Reading a nanobody interface on the toxin RelE

The nanobody in this study covers a patch of RelE, an addiction module toxin from Nitrospirota, formed mainly by a helix and the loop that follows it. The helix presents basic and hydrophobic side chains, and the loop adds histidines, an arginine, a proline and a tyrosine.

Target sequence: MMWVVQYDERLEEWLETIPADIKAKVLRIVDMLIMFGPHHVREPYVKHVEGQRKLFEIRAKGKDGIARVFYCTISGQRIVLLHGFMKKTVETPKREIDIAIKRMQEVTHG

Starting nanobody: QVQLVESGGGLVQVGGSLRLSCVVSGSTFSIDAVGWYRQAPGKRREMVADIAPDGFTSYAGSVKGRFTISRDNAKKTSYLQMNNVKPEDTGVYYCRLMGDDDYWGQGTQVTVSS

Structure prediction before any mutation:
């Protein structure tokens, strides 16, 4: 069972700006999603975004903060990484969720 | 400090059976996936089997039906049951703990003799 990952270009650029240890953890969680599929990767590594059926959040904790990376699943066993930000607290700001929702609509709208 | 210790390797005759164990310390274990990999001399390390935290398993085509991966979260241990072994199963077997960090054991040698 093989999943394919697609990166939003803006997210890909953002990944180059964050601490290397945190980037590595994000990429390892993405590798788990590819290897096992989204159904078999769970908390604490990923969390479903409340109120949004197909929107999920990778959570990667490193030395100097927590990266949050939103992703969605689309047809053809594809995972799209949509939007990321660095947060030093557990709470995810609504603004960041709204950006992720908008980008999810861009890739899922037929 | 996370440590992975493989055991159970050794010499086994063609058609025989062997059970490998990987004991993990210094980790929650239950939240991470486990993989078993092998490497024969002069070849790339290859996946043999993996098991997700929830017990979902996958196998390389060359070992399907002969090998079984399992895990016991209470003992922080994964097992690889190797049945009906073949000469091509010879190699060093490594366990891998896969999460947001990636850990490998030191390996255990399996040698299949005719």
């Amino acid at each position: 069972m093989m999943w394919v990952v697609q990166y939003d270009e803006r997210l890909e650029e953002w990944l180059e700006t964050i601490p290397a240890d945190i980037k590595a953890k994000v990429l390892r969680i993405v590798d788990m999603l590819i290897m096992f599929g989204p159904h078999h990767v769970r908390e604490p590594y990923v969390k479903h975004v409340e109120g949004q059926r197909k929107l999920f959040e990778i959570r990667a904790k490193g030395k100097d903060g927590i990266a949050r990376v939103f992703y969605c699943t689309i047809s053809g066993q594809r995972i799209v990484l949509l939007h990321g930000f660095m947060k030093k607290t557990v709470e995810t700001p609504k603004r960041e969720i709204d950006i992720a929702i908008k980008r999810m609509q861009e890739v899922t709208h037929g | 400090q996370v440590q992975l210790v493989e055991s159970g390797g050794g010499l086994v005759q063609v058609g025989g059976s062997l059970r490998l164990s990987c004991v993990v310390s210094g980790s929650t274990f239950s939240i991470d996936a486990v993989g078993w990999y092998r490497q024969a001399p002069g070849k790339r390390r290859e996946m043999v089997a993996d098991i997700a935290p929830d017990g979902f398993t996958s196998y390389a085509g060359s070992v399907k039906g002969r090998f079984t991966i399992s895990r016991d979260n209470a003992k922080k241990t994964s097992y690889l049951q190797m049945n009906n072994v073949k000469p091509e199963d010879t190699g060093v077997y490594y366990c891998r703990l896969m999460g947001d960090d990636d850990y490998w054991g030191q390996g255990t040698q399996v040698t299949v003799s005719s």

Numbering runs sequentially along each chain and follows no antibody scheme. Every structure and outcome here is computed, with nothing measured at the bench. Each trial alters the binder's antigen-binding loops (CDRs) and is compared with the current lead, the best design so far, which at first is the starting nanobody.

1. Pro53→Leu in CDR2 comes with Gly99→Leu in CDR3. Pro53 grazes target His40, and Gly99 lightly brushes target Arg28, Met32 and Tyr45. In this variant, predicted recognition of the target is far poorer. No reliable binding arrangement emerges. Proline and glycine both have unusual backbone preferences, so either replacement might distort a loop.

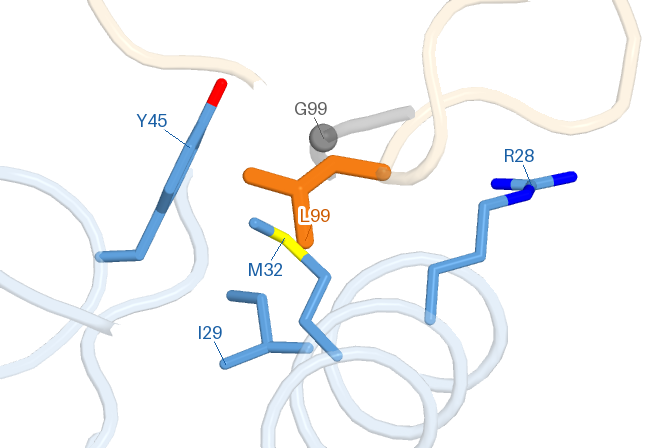
Gly99→Leu overlaid on the earlier pose near target Arg28, Ile29, Met32 and Tyr45, with the old side chain gray, the new one orange and target residues blue. Each close-up shows one of several predicted models, with close polar atoms joined by dashes; a bond that most other predictions lack is treated as absent in the text.

2. Met98→Ile changes a CDR3 residue resting against Met35 and Phe36 of the target helix. Modelled binding drops sharply. Ile98 contacts target Met32 and Met35 but misses Phe36. Binder Asp102 now touches target Arg28, while binder Ile31 loses its packing against target Tyr45. The shorter, branched side chain probably seats the binder less well than flexible methionine.

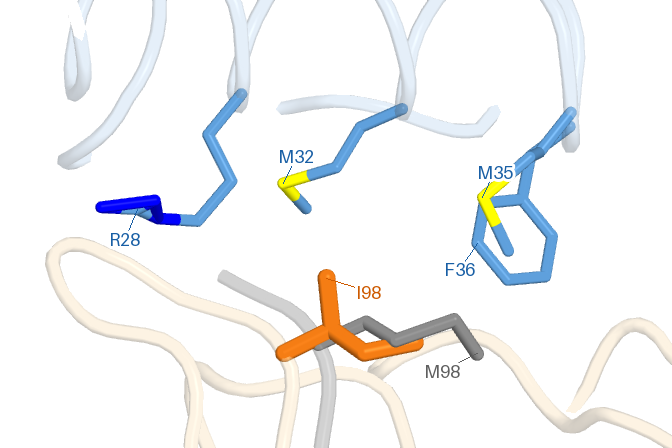
Met98→Ile with target Arg28, Met32, Met35 and Phe36.

3. Ile31→Leu in CDR1 is paired with Asp54→Asn in CDR2. Ile31 lies against target Pro44 and Tyr45; Asp54 touches and hydrogen-bonds to target His40 and forms a salt bridge with target Arg42. The pair is likely a major setback. The variant cannot be placed with confidence. Losing the negative charge is a plausible cause, although leucine's different shape could also matter.

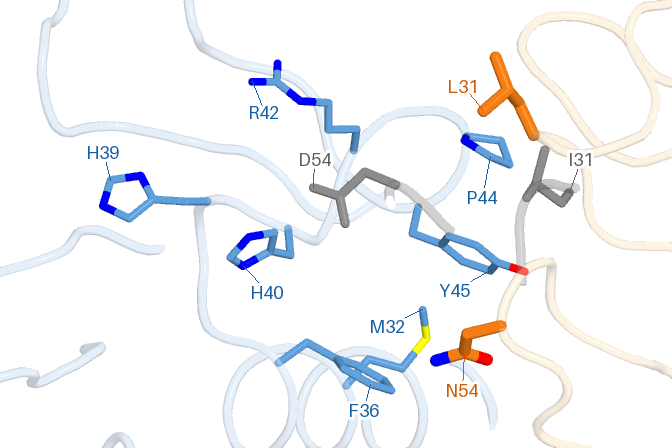
Ile31→Leu and Asp54→Asn with target His40, Arg42, Pro44 and Tyr45.

4. Phe56→Trp enlarges a CDR2 ring that leans on target His40. As a result, much predicted affinity is lost. There is no dependable structure from which to read new contacts, but the double ring may be too bulky for this position.

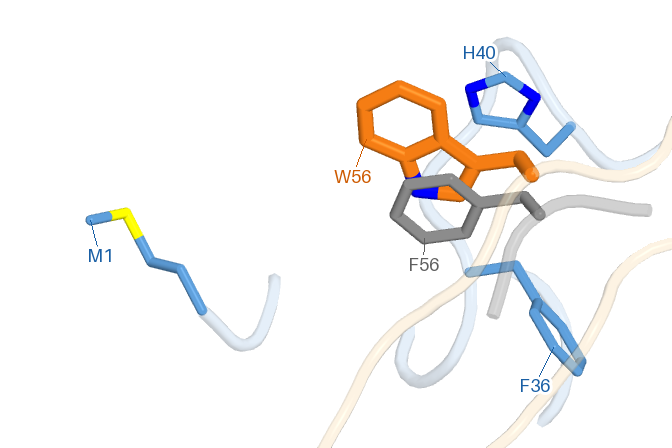
Phe56→Trp with target Met1, Phe36 and His40.

5. Ile31→Arg puts a long, charged side chain where CDR1 meets target Pro44 and Tyr45. Computed recognition of the target is much poorer, and the binder's position becomes uncertain. Those largely nonpolar rings probably offer little compensation for drawing a charge out of water.

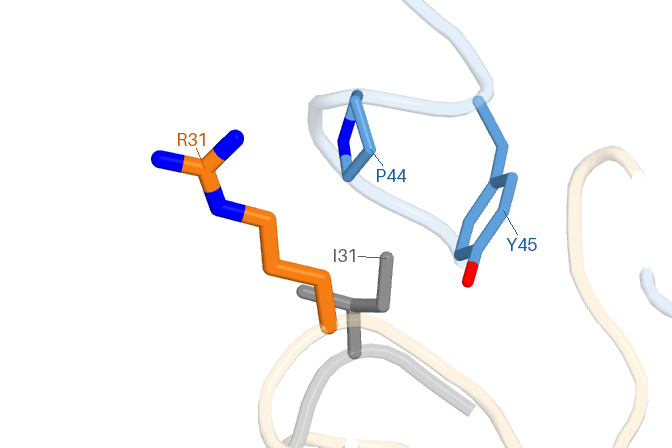
Ile31→Arg with target Pro44 and Tyr45.

6. Asp100→Met replaces a CDR3 residue that contacts target Lys25, Ile29 and Tyr45, with a salt bridge to Lys25 and a backbone hydrogen bond to target Arg28. Predicted binding drops. Met100 touches all four residues but makes neither polar interaction. Binder Asp101 also loses its salt bridge to Lys25, and binder Ile31 its packing against Tyr45. Target Arg28 gains a backbone hydrogen bond with binder Gly99 and a salt bridge with binder Asp102, but now lies near the like charge of binder Arg96. The gains apparently fail to repay the losses.

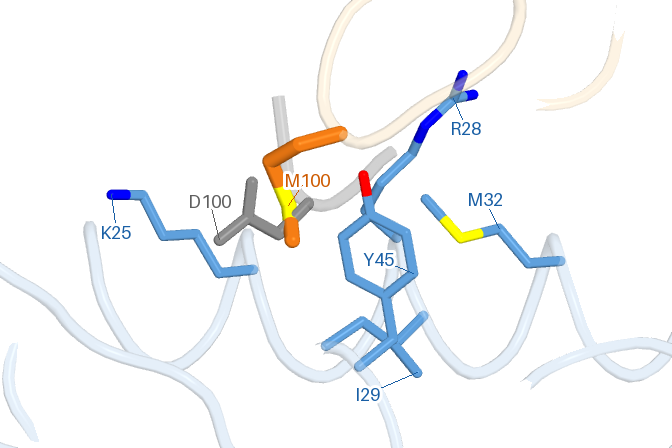
Asp100→Met with target Lys25, Arg28, Ile29 and Tyr45.

7. Asp101→Tyr exchanges a CDR3 acid, salt-bridged to target Lys25, for an aromatic residue. The substitution is predicted to be a severe setback. No trustworthy complex results. Neutral tyrosine cannot form that bridge, which suggests that this basic part of the helix prefers an acidic partner at position 101.

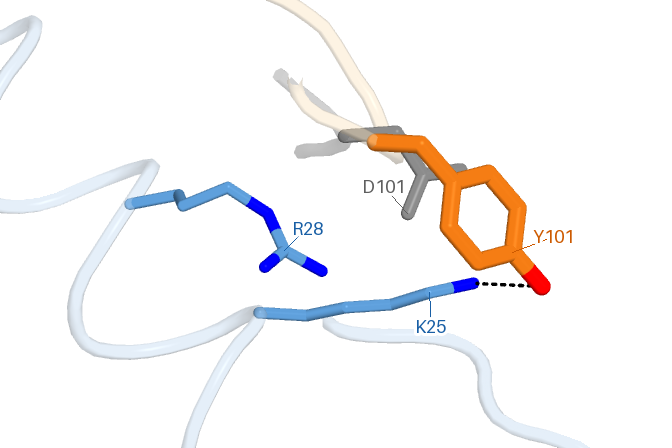
Asp101→Tyr with target Lys25 and Arg28.

8. Ala52→Thr adds a branch and a hydroxyl to a CDR2 residue that sits against target Phe36. With this change, modelled affinity is largely lost. The variant has no well-defined placement. Alanine's methyl group may already fill the space beside the target ring.

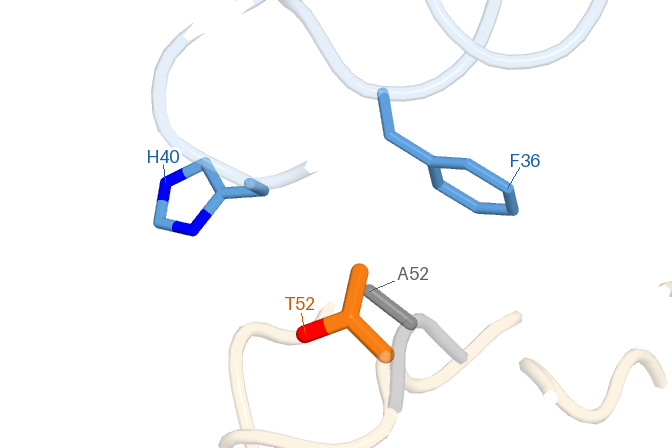
Ala52→Thr with target Phe36 and His40.

9. Ala33→Gly removes a CDR1 methyl group touching target Phe36, while Asp54→Glu lengthens the acid that engages target His40 and Arg42. Recognition is expected to be far poorer. The resulting complex is too uncertain to interpret. The charge is preserved, so lost packing, a looser backbone or an overlong acid could each be responsible.

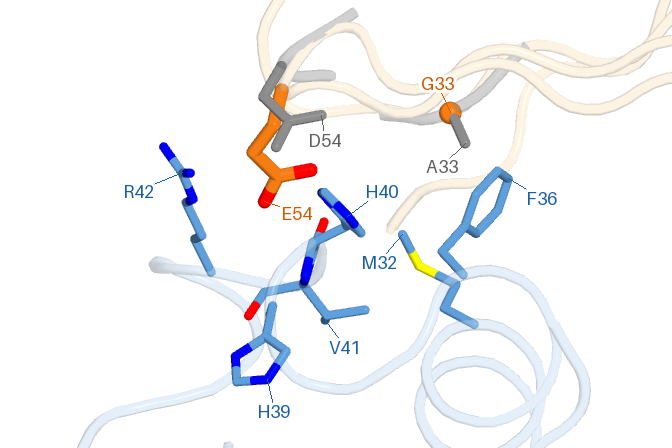
Ala33→Gly and Asp54→Glu overlaid on the earlier pose, with target Met32, Phe36, His40 and Arg42.

10. Asp100→Phe replaces the CDR3 acid that pairs with target Lys25 and lies against target Ile29 and Tyr45. Predicted binding rises, and this variant becomes the current lead. Phe100 gives up the salt bridge but keeps the backbone hydrogen bond to target Arg28, and it nestles against target Ile29, Pro44 and Tyr45. Binder Ile31 gains a backbone hydrogen bond to Tyr45, and target Phe36 trades contact with binder Met98 for binder Phe56. Since methionine fared worse here, hydrophobicity alone seems insufficient; a flat, rigid ring probably fits this patch better.

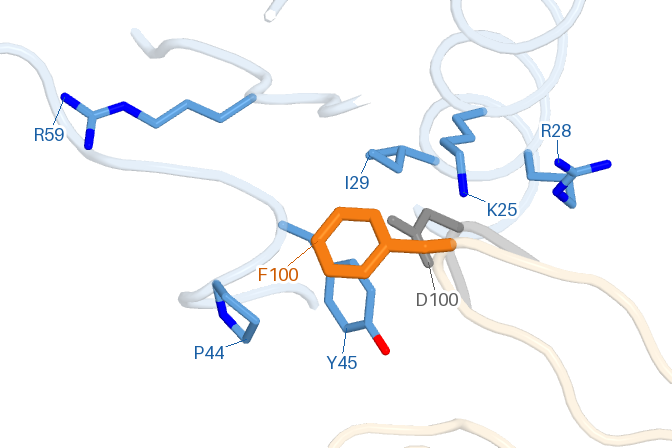
Asp100→Phe with target Lys25, Arg28, Ile29, Pro44 and Tyr45.

11. Asp32→Asn in CDR1 and Ile51→Val in CDR2 are added to the Phe100 design. Asp32 hydrogen-bonds to target Tyr45, and Ile51 only skims target Phe36. The pair is likely an improvement, and both substitutions join the current lead. Asn32 retains just a glancing contact with Tyr45, and Val51 is as peripheral as its predecessor. These contacts do not explain the gain, and neither change can be credited alone.

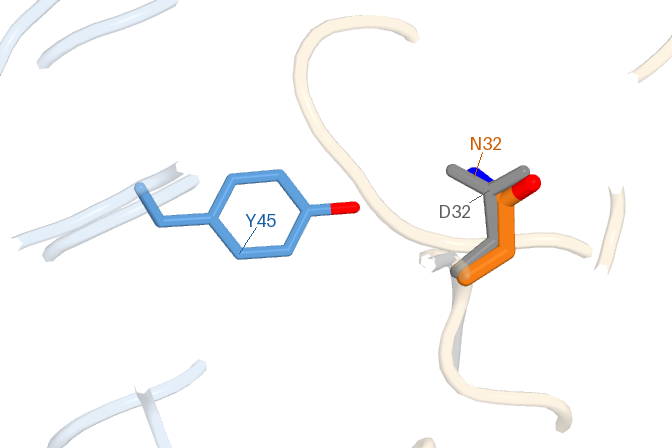
Asp32→Asn with target Tyr45.

12. Ile31→Leu is combined with Asp54→Arg. In the current lead, Ile31 touches target Pro44 and makes a backbone hydrogen bond to target Tyr45, while Asp54 lies against target His40 and Arg42, hydrogen-bonded to the first and salt-bridged to the second. A great deal of computed affinity is lost. No convincing binding mode appears. Arg54 would plausibly repel target Arg42, though Leu31 also featured in trial 3 and may contribute.

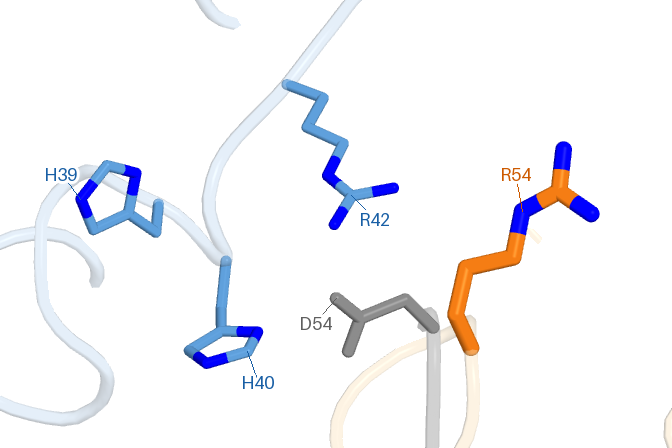
Asp54→Arg overlaid on the earlier pose, with target His39, His40 and Arg42.

13. Ala52→Ile and Phe56→Ser alter two CDR2 residues that contact target Phe36, with Phe56 also touching target His40. In this variant, modelled recognition is far poorer. Its placement is unreliable. Isoleucine may crowd Phe36, as threonine seemed to, and serine cannot supply aromatic packing, but the trial does not separate these effects.

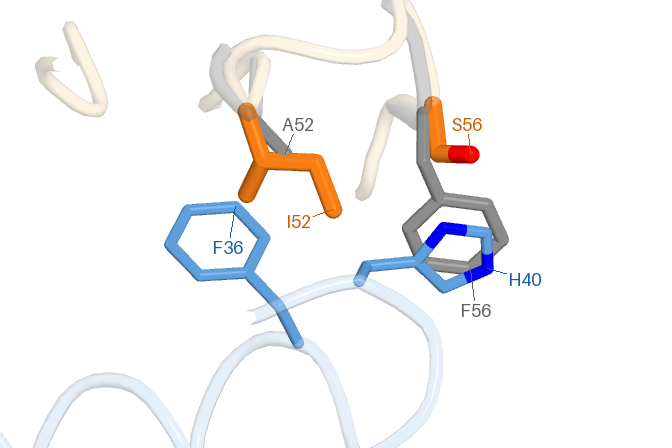
Ala52→Ile and Phe56→Ser overlaid on the earlier pose, with target Phe36 and His40.

14. Ala33→Ser adds a single hydroxyl where CDR1 meets target Phe36. Expected binding drops steeply, and no new contacts can be assigned with confidence. The hydroxyl may be stranded against a nonpolar ring without a hydrogen-bond partner. A preference for a plain methyl group would also fit the glycine variant in trial 9.

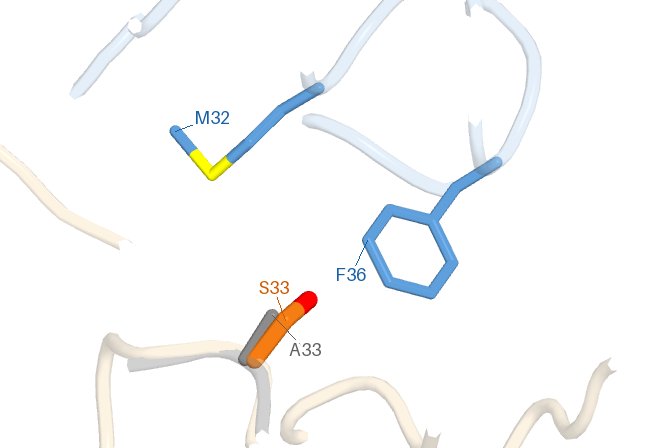
Ala33→Ser overlaid on the earlier pose, with target Met32 and Phe36.

15. Ile31→Asn accompanies Asp101→Val. Ile31 engages target Pro44 and Tyr45, and Asp101 now forms salt bridges with both target Lys25 and Arg28. The combination is likely a large setback. The binder adopts a different pose, in which Asn31 grazes target Ala20 and Lys23 and Val101 has no consistent partner. Removing a nonpolar contact and two charge pairs together probably undermines the original arrangement.

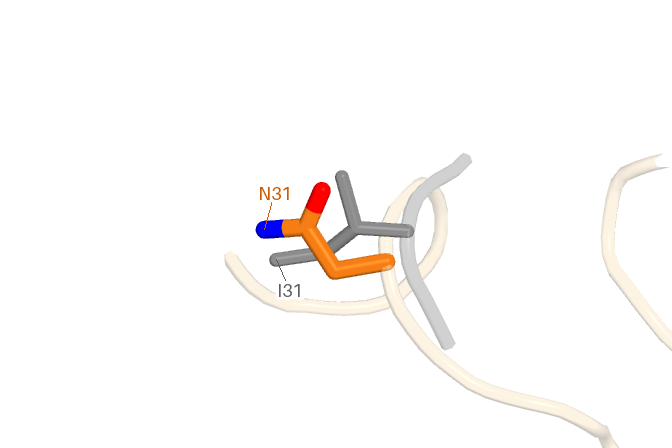
Ile31→Asn, with the earlier binder overlaid on the variant's pose.

16. Asp54→Arg is paired with Met98→Ile. Asp54 engages His40 and Arg42 in the target loop, and Met98 rests on Met35 in the target helix. As a result, predicted affinity suffers a heavy loss. The variant finds no credible position. Charge reversal beside Arg42 may contribute, but Met98→Ile alone was very costly in trial 2, so the blame cannot be apportioned.

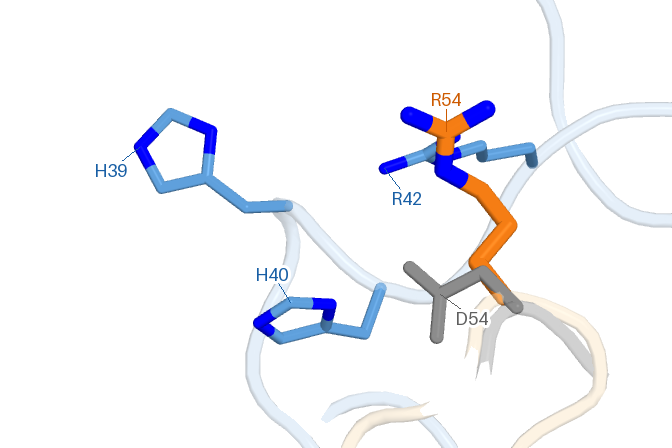
Asp54→Arg overlaid on the earlier pose near target His39, His40 and Arg42.

The best design overall is that of trial 11, carrying Asp32→Asn, Ile51→Val and Asp100→Phe. It is predicted to bind far better than the starting nanobody, and its interface is modelled with confidence.

Final sequence: QVQLVESGGGLVQVGGSLRLSCVVSGSTFSINAVGWYRQAPGKRREMVADVAPDGFTSYAGSVKGRFTISRDNAKKTSYLQMNNVKPEDTGVYYCRLMGFDDYWGQGTQVTVSS

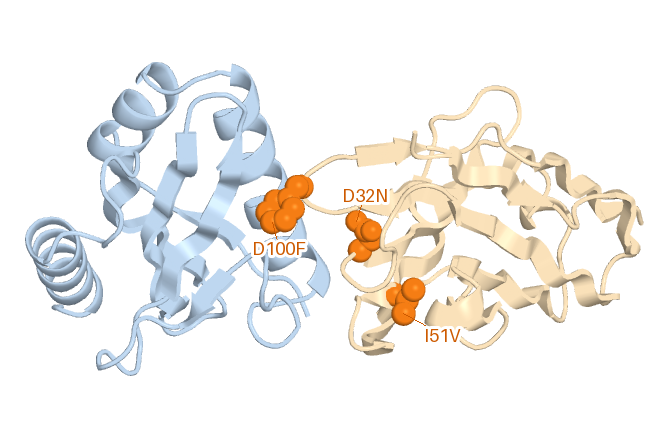
The whole final complex, with the target pale blue, the binder pale orange and the side chains that differ from the start as orange spheres.

On this target, the predictions favor a close fit around Phe36, supplied by binder Ala33, Asp50, Ala52 and Phe56. Positions 33 and 52 appear to need small, nonpolar side chains, and position 56 prefers phenylalanine to tryptophan; Asp50 is untested. Nearby, flexible Met98 suits the target helix around Met35 better than branched isoleucine.

At binder position 100, they favor phenylalanine over aspartate or methionine. In the final design this residue contacts target Lys25, Ile29, Pro44 and Tyr45 and keeps its backbone hydrogen bond to target Arg28, while nonpolar binder Ile31 also covers Pro44. Asn32 and Val51 are favored as a pair, for reasons that remain unclear.

The predictions also favor keeping two binder acids: Asp101 facing target Lys25 and Arg28, and Asp54 facing target His40 and Arg42, although Asp54 is only ever changed alongside another residue. They argue against added bulk or polarity beside target Phe36, a positive charge at binder position 31, and replacing binder Pro53 and Gly99 together with leucine.